Substitutions in a nanobody against a Clostridiaceae ASCH domain-containing protein

Target, an ASCH domain-containing protein from a Clostridiaceae bacterium: MIFDIKRWKQWRKSKPSEKETSKVYNSLKENPVLLSRLNGRQVKYVSLRKGMESSETIIGKDGVINVIDDTEIVILCNTKVVFRHRLDRLKADELMSLAGVNLRYKDEVTGEDMTVIAYYKYYRQ

Starting nanobody (VHH): QVQLVESGGGLVQAGGSLRLSCAASGSTVSIKIVGWYRQAPGKQRELVAAILSDTLKVYADSVKGRFTISRDNAKNTVYLQMNSLKPGDTAVYYCNLQDFSGVTVKEYWGQGTQVTVSS

The predicted pose of the binder on its target:
């Protein structure tokens, strides 16, 4: 297998100013690279931001991201589920700092745009 | 809306086995999170085991290797196989179902079933 060193160097060089690692997809289900990076990822805390609000509320600490059957994502914090959603109705993009991931969905009851932010415990392992 | 009925509890000698069942009615539960909790007299209710998918299961440290959670989606039933029972497993066991949509959860509890392990 031949590795494209030139493309990798360009990606690494542009990380802080570009969103190539969080390319827009219709849903997280269509992004297997990000799914692979998220599954099993340890997170130090999980927060929620509703609608256009700038404030975040912490909803869990010391968690793990789990991808189930390539259909759903679940975040467990100390054996407690704090977030579960279908991948095909969930949009995701990593933070510009690459220190976490935004998980975006529309609340099915209120219609409100919701953002769950999972902050990684460790950078790449 | 959702009703949970536990069964399979009883009196058993230490070292014995019991199989608890949690039958769900009133909704489709095949994808929901189902767990077993227990509460001994004077103690707080504690998680015993939960099943999030056929491949993702959670166990309390005190029951690992002895208890097994499983489900039968056709019967909307979750099982807790309890082997090598100890007197410390004596408690009321409650079935719990959590139906998440994002961060919002609807939670349902059964009435509980008594498990008594004699020495």
């Amino acid at each position: 297998m031949i590795f494209d060193i030139k493309r990798w160097k360009q990606w690494r060089k542009s990380k802080p100013s570009e969103k190539e690692t969080s390319k827009v997809y219709n849903s997280l289900k269509e992004n297997p690279v990000l799914l692979s990076r998220l599954n099993g990822r340890q997170v130090k805390y999980v927060s929620l931001r509703k609608g256009m609000e700038s404030s975040e509320t912490i909803i869990g600490k010391d968690g793990v991201i789990n991808v189930i059957d390539d259909t759903e994502i679940v975040i467990l914090c100390n054996t407690k589920v704090v977030f579960r959603h279908r991948l095909d109705r969930l949009k995701a993009d990593e933070l510009m700092s690459l220190a976490g991931v935004n998980l975006r969905y529309k609340d099915e009851v209120t219609g409100e745009d919701m953002t769950v932010i999972a902050y990684y415990k460790y950078y790449r392992q | 809306q959702v009703q949970l009925v536990e069964s399979g509890g009883g009196l058993v000698q230490a070292g014995g086995s019991l199989r608890l069942s949690c039958a769900a009615s009133g909704s489709t539960v095949s994808i929901k999170i189902v767990g077993w909790y227990r509460q001994a007299p004077g103690k707080q209710r504690e998680l015993v085991a939960a099943i999030l998918s056929d491949t993702l299961k959670v166990y309390a440290d005190s029951v690992k290797g002895r208890f097994t959670i499983s489900r039968d989606n056709a019967k909307n039933t979750v099982y807790l196989q309890m082997n090598s029972l100890k007197p410390g497993d004596t408690a009321v066991y409650y079935c719990n179902l959590q139906d998440f949509s994002g961060v919002t959860v609807k939670e349902y509890w059964g009435q509980g079933t008594q498990v008594t392990v004699s020495s």

The site lies mostly on target β-strands. In the starting model, the binder's CDR2 covers target N66, I68, L76, T79 and V81, CDR1 and CDR3 meet at V81 and R84, and CDR3 extends to L48 and Y105. Numbering is sequential along each chain, with no antibody scheme applied.

Every structure and binding outcome here is computed, not measured. Substitutions are in the binder, and each mutant is built on and compared with the template, the best design so far.

Mutant 1 is I31S/F100R. I31 in CDR1 makes a backbone hydrogen bond to target R84, and F100 in CDR3 rests against target V81 and R84. In this variant, the predicted interaction is greatly weakened. No reliable complex emerges. An arginine beside target R84 could be repelled, but the two substitutions cannot be separated.

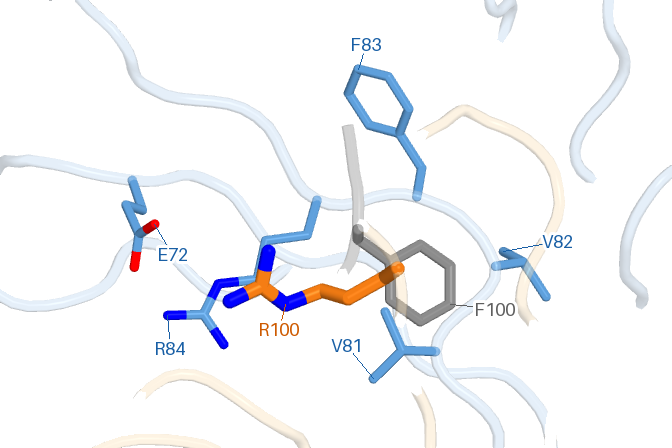
F100R near target V81, F83 and R84, with the old side chain gray, the new one orange and target residues blue. Dashes in these pictures mark polar contacts in a single prediction; the description keeps to bonds found in a majority of the models.

Mutant 2 is I31R alone, at the CDR1 position whose backbone bonds to target R84. Against the template, predicted binding is stronger. R31 only grazes target T71, E72 and R84, so the contacts explain little, though a positive charge near E72 may help. I31R is carried forward.

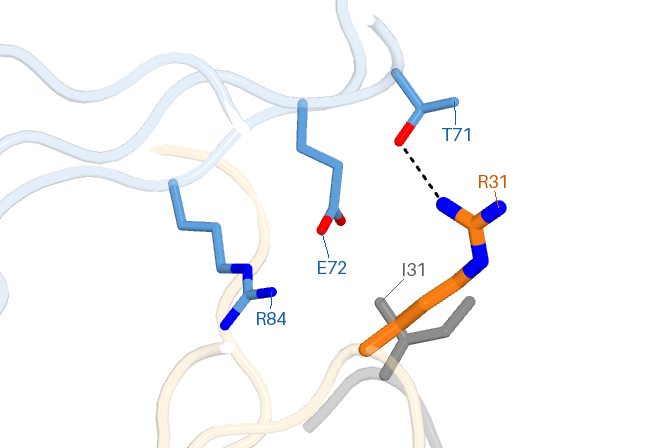
I31R with target T71, E72 and R84.

Mutant 3 is L56P. In CDR2, L56 lies against target N66 and I68. The prediction is a large regression from the template. The binder finds no dependable placement. Proline shortens the side chain and constrains the backbone, either of which could unsettle CDR2.

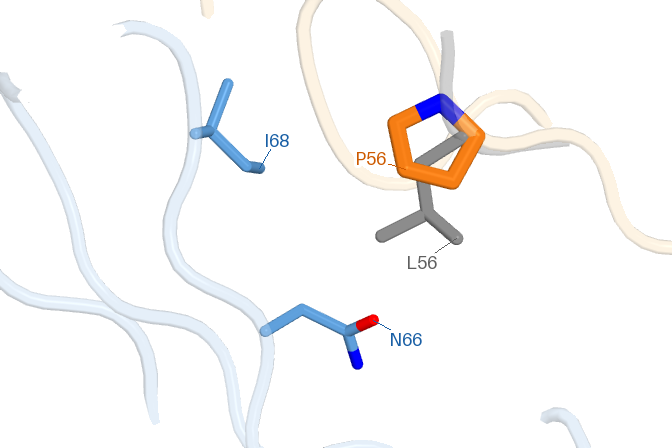
L56P laid onto the earlier design's pose, beside target N66 and I68.

Mutant 4 is F100L, changing the ring that contacts target V81, V82 and R84. In the model, this looks like a long step backward. No credible pose remains. Leucine is also hydrophobic, so the site probably needs the breadth or flatness of an aromatic ring.

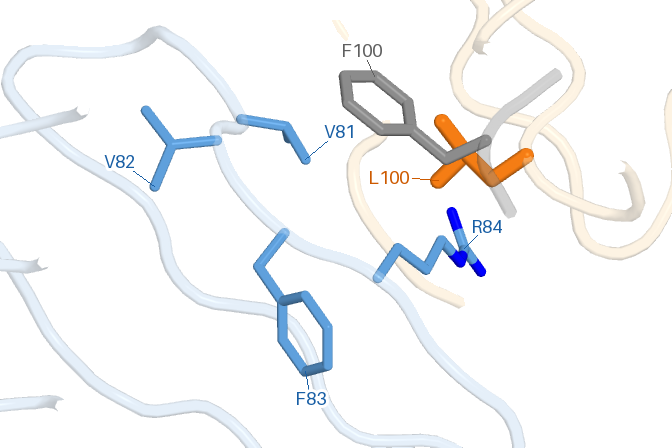
F100L laid onto the earlier design's pose, beside target V81, V82, F83 and R84.

Mutant 5 is V58T. V58 in CDR2 sits against target T79. With this substitution, the binder is expected to bind far less tightly. T58 only brushes T79, although binder L52 gains contact with target L76. Trading a methyl for a hydroxyl may spoil a nonpolar contact, but the visible change is small for so large a loss.

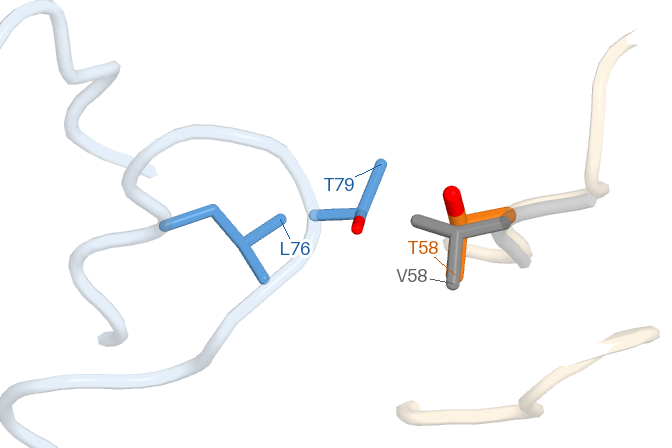
V58T with target L76 and T79.

Mutant 6 is G102W/V103I, both in CDR3. G102 shares a backbone-to-backbone hydrogen bond with target R84, while V103 touches target L48 and bonds through its backbone to target Y105. Predicted binding is much weaker. The complex cannot be modelled with confidence. Tryptophan may not fit where the backbones approach so closely, though V103I could contribute.

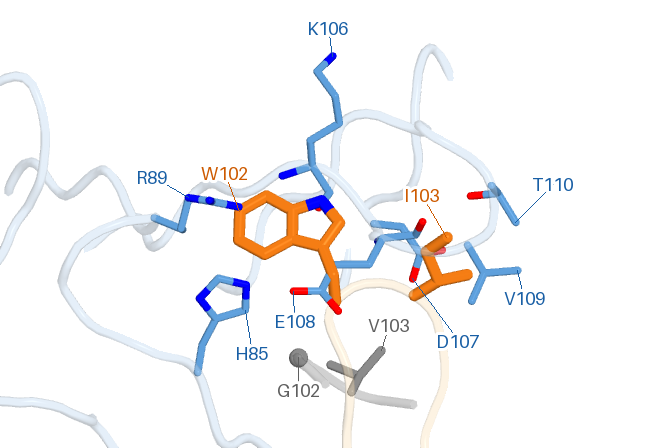
G102W/V103I laid onto the earlier design's pose, near target H85, D107, E108 and V109.

Mutant 7 is S101R/T104Y, also in CDR3. S101 hydrogen-bonds to target E108, and T104 makes only marginal contact with target D107. In this variant, the modelled interaction is strengthened. R101 forms a salt bridge with D107 and lies against target V109, while Y104 hydrogen-bonds to target K50 and meets M114. The longer side chains appear to reach complementary partners, though their separate contributions are unknown. Both join I31R in the template.

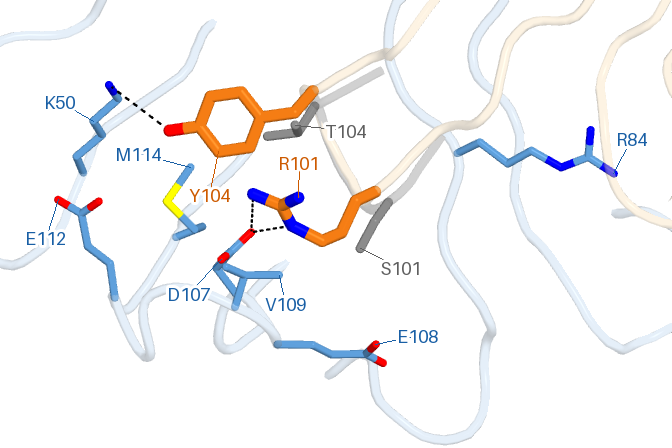
S101R/T104Y with target K50, D107, V109 and M114.

Mutant 8 is L56F/Y104G. L56 contacts target N66 and I68, and Y104 engages target K50 and M114. Against the template, predicted binding is far weaker. F56 keeps those neighbours and adds target L76, but G104 has no lasting partner and the R101 salt bridge disappears. CDR2 contacts also shift: L52 trades target V81 for I68 and V74, S53 leaves I68, and T55 bonds to target D69. Losing the tyrosine may loosen CDR3, and the larger F56 may displace CDR2.

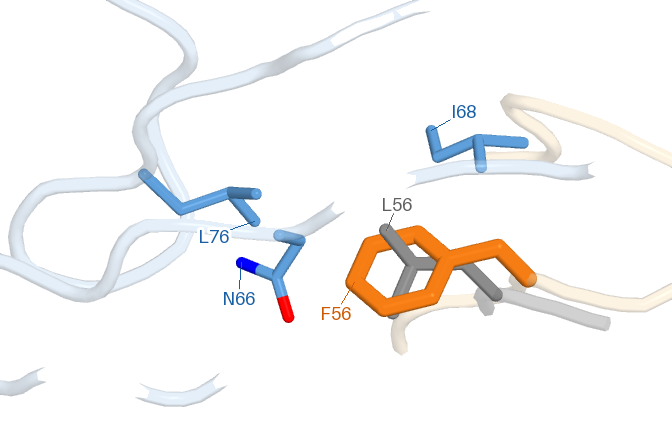
L56F with target N66, I68 and L76.

Mutant 9 is K106Y, at a CDR3 position with no consistent target contact. The computed result is a large regression from the template. Y106 skims target V109, while binder R101 loses both that residue and its salt bridge to target D107. Binder I33 also leaves target R84. K106 may therefore support the loop arrangement indirectly.

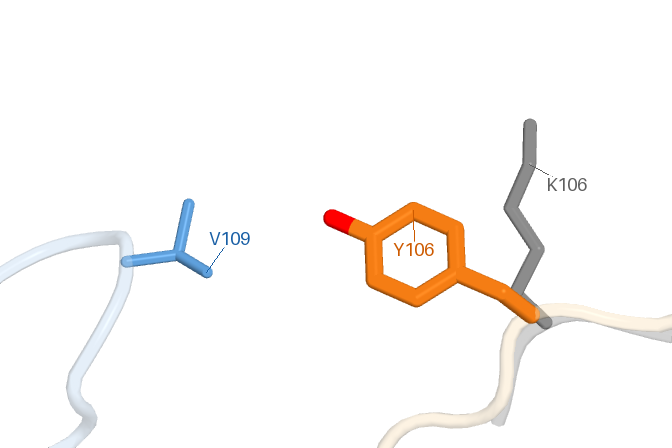
K106Y with target V109.

Mutant 10 is L52A/F100Y. L52 in CDR2 touches target V81 and makes a backbone bond to R84, and F100 rests on both. The prediction looks like a step backward. A52 keeps the bond but loses V81. Y100 retains the ring contacts and adds a hydrogen bond to the V81 backbone, and binder L56 gains target V74. The lost packing at 52 may outweigh these gains, but a cost from the tyrosine is not excluded.

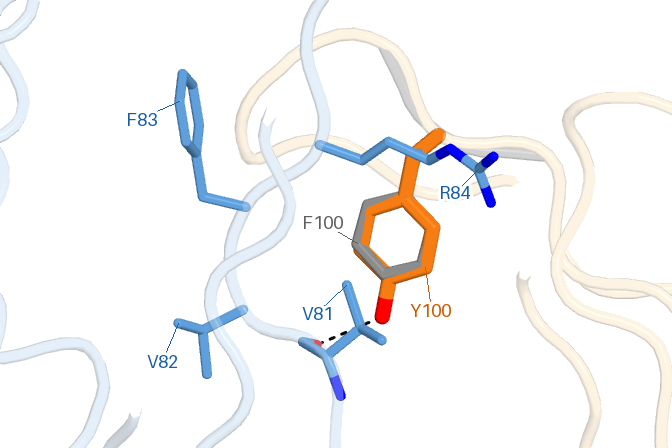
F100Y with target V81, V82, F83 and R84.

Mutant 11 is I33T/L52M. I33 in CDR1 lies against target V81 and R84, and L52 touches V81 with its backbone bonded to R84. With this pair, the binder is expected to bind more tightly. T33 now hydrogen-bonds to R84, as does the backbone of binder K32. M52 keeps its backbone bond and spans target L76 and V81, and binder L56 gains target V74. A polar partner for the arginine and a flexible cover for the hydrophobic patch could each help. Both substitutions enter the template.

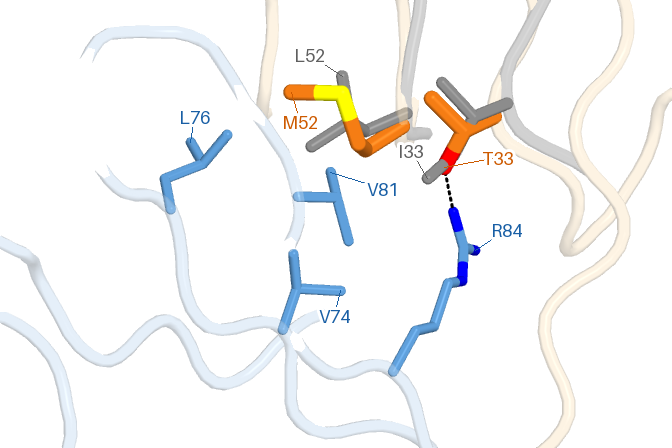
I33T/L52M with target V74, L76, V81 and R84.

Mutant 12 is F100V/V103Q. F100 contacts target V81 and R84, and V103 contacts target L48 and F83 with a backbone bond to Y105. Predicted binding is much weaker. V100 still touches V81 and R84 and adds F83, while Q103 keeps L48, leaves F83 and hydrogen-bonds to target Y105 and D107. Binder R101 and Y104 also gain contacts, but K32 and T33 lose their bonds to R84, and L56 leaves target L76. The new polar contacts seem unable to offset these losses and the missing ring.

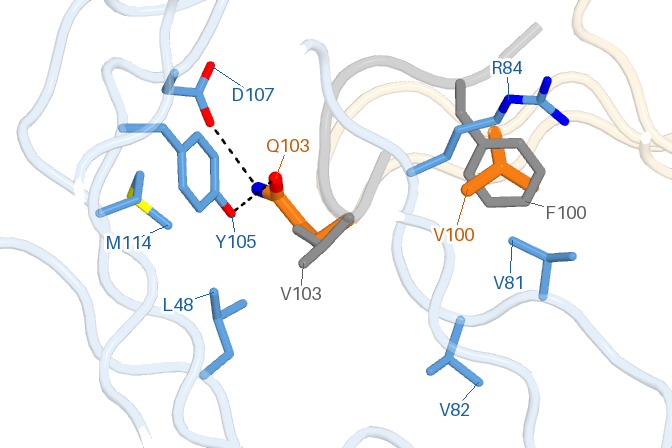
F100V/V103Q with target L48, V81, R84, Y105 and D107.

Mutant 13 is R31K/G102E. R31 by now rests against target E72, and G102 pairs with the backbone of target R84. In this variant, the computed interaction is greatly weakened. No trustworthy pose is found. Lysine keeps the charge at 31, so lost glycine is the likelier cause, as with G102W, though neither glycine substitution is tested alone.

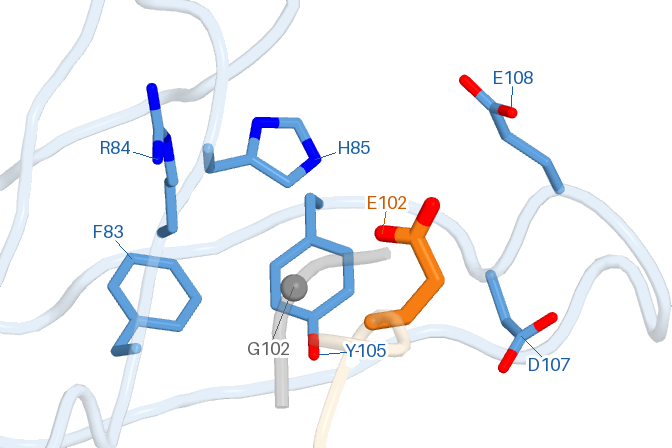
G102E near target R84, H85, Y105 and D107.

Mutant 14 is M52D/V103M. M52 covers target L76 and V81, V103 touches target L48 and F83, and their backbones bond to target R84 and Y105 respectively. Against the template, predicted binding is far weaker. The model settles on no convincing complex. Aspartate would put a charge on a hydrophobic patch, and methionine may fit poorly in valine's place.

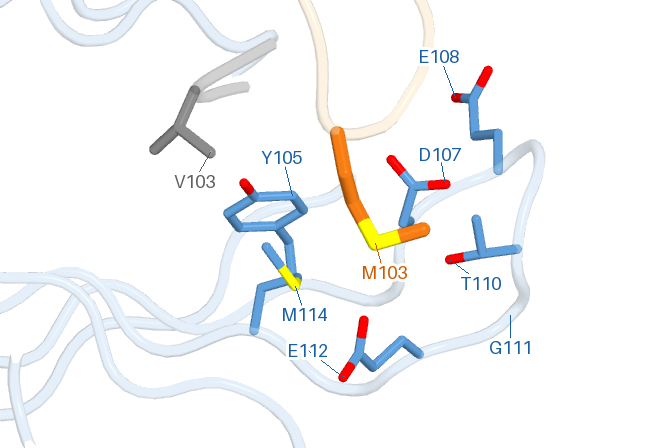
V103M laid onto the earlier design's pose, near target Y105, D107 and M114.

Mutant 15 is T55S/R101Y. T55 in CDR2 has no persistent target contact, whereas R101 forms a salt bridge with target D107 and touches V109. The prediction is a large regression from the template. The binder's placement becomes uncertain. Tyrosine cannot supply the salt bridge, a plausible cause, although T55S may also matter.

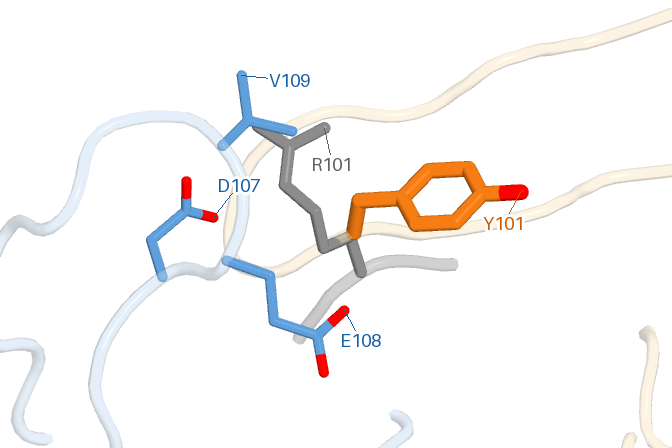
R101Y laid onto the earlier design's pose, beside target D107, E108 and V109.

The best design is mutant 11, which carries I31R/I33T/L52M/S101R/T104Y. It has a confidently modelled interface and is predicted to bind far better than the starting nanobody.

Final sequence: QVQLVESGGGLVQAGGSLRLSCAASGSTVSRKTVGWYRQAPGKQRELVAAIMSDTLKVYADSVKGRFTISRDNAKNTVYLQMNSLKPGDTAVYYCNLQDFRGVYVKEYWGQGTQVTVSS

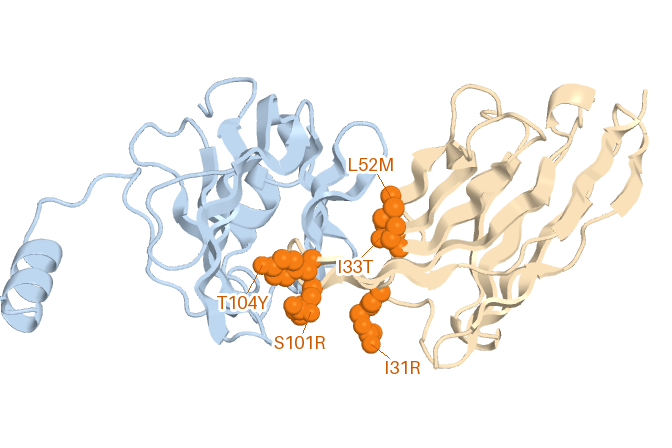
The final complex, with the target pale blue, the binder pale orange and side chains that differ from the start as orange spheres.

The predictions favor a binder that surrounds target R84, with hydrogen bonds from T33 and the backbones of K32, M52 and G102, and an aromatic ring at 100 lying against R84 and V81. They favor nonpolar side chains over the neighbouring strands: M52 on target L76 and V81, L56 on I68, V74 and L76, V58 on L76 and T79, and V103 on L48 and F83. At the edges, they favor long charged or polar side chains: R31 near target E72, R101 paired with D107, and Y104 reaching K50 and M114.

The clearest changes to avoid, each tested alone, are proline at binder 56, threonine at 58, leucine at 100 and tyrosine at 106. Paired substitutions also argue, less directly, against replacing G102 or V103, shrinking or charging position 52, and giving up R101 or Y104. Added contacts are not enough when those already holding the binder in place are lost.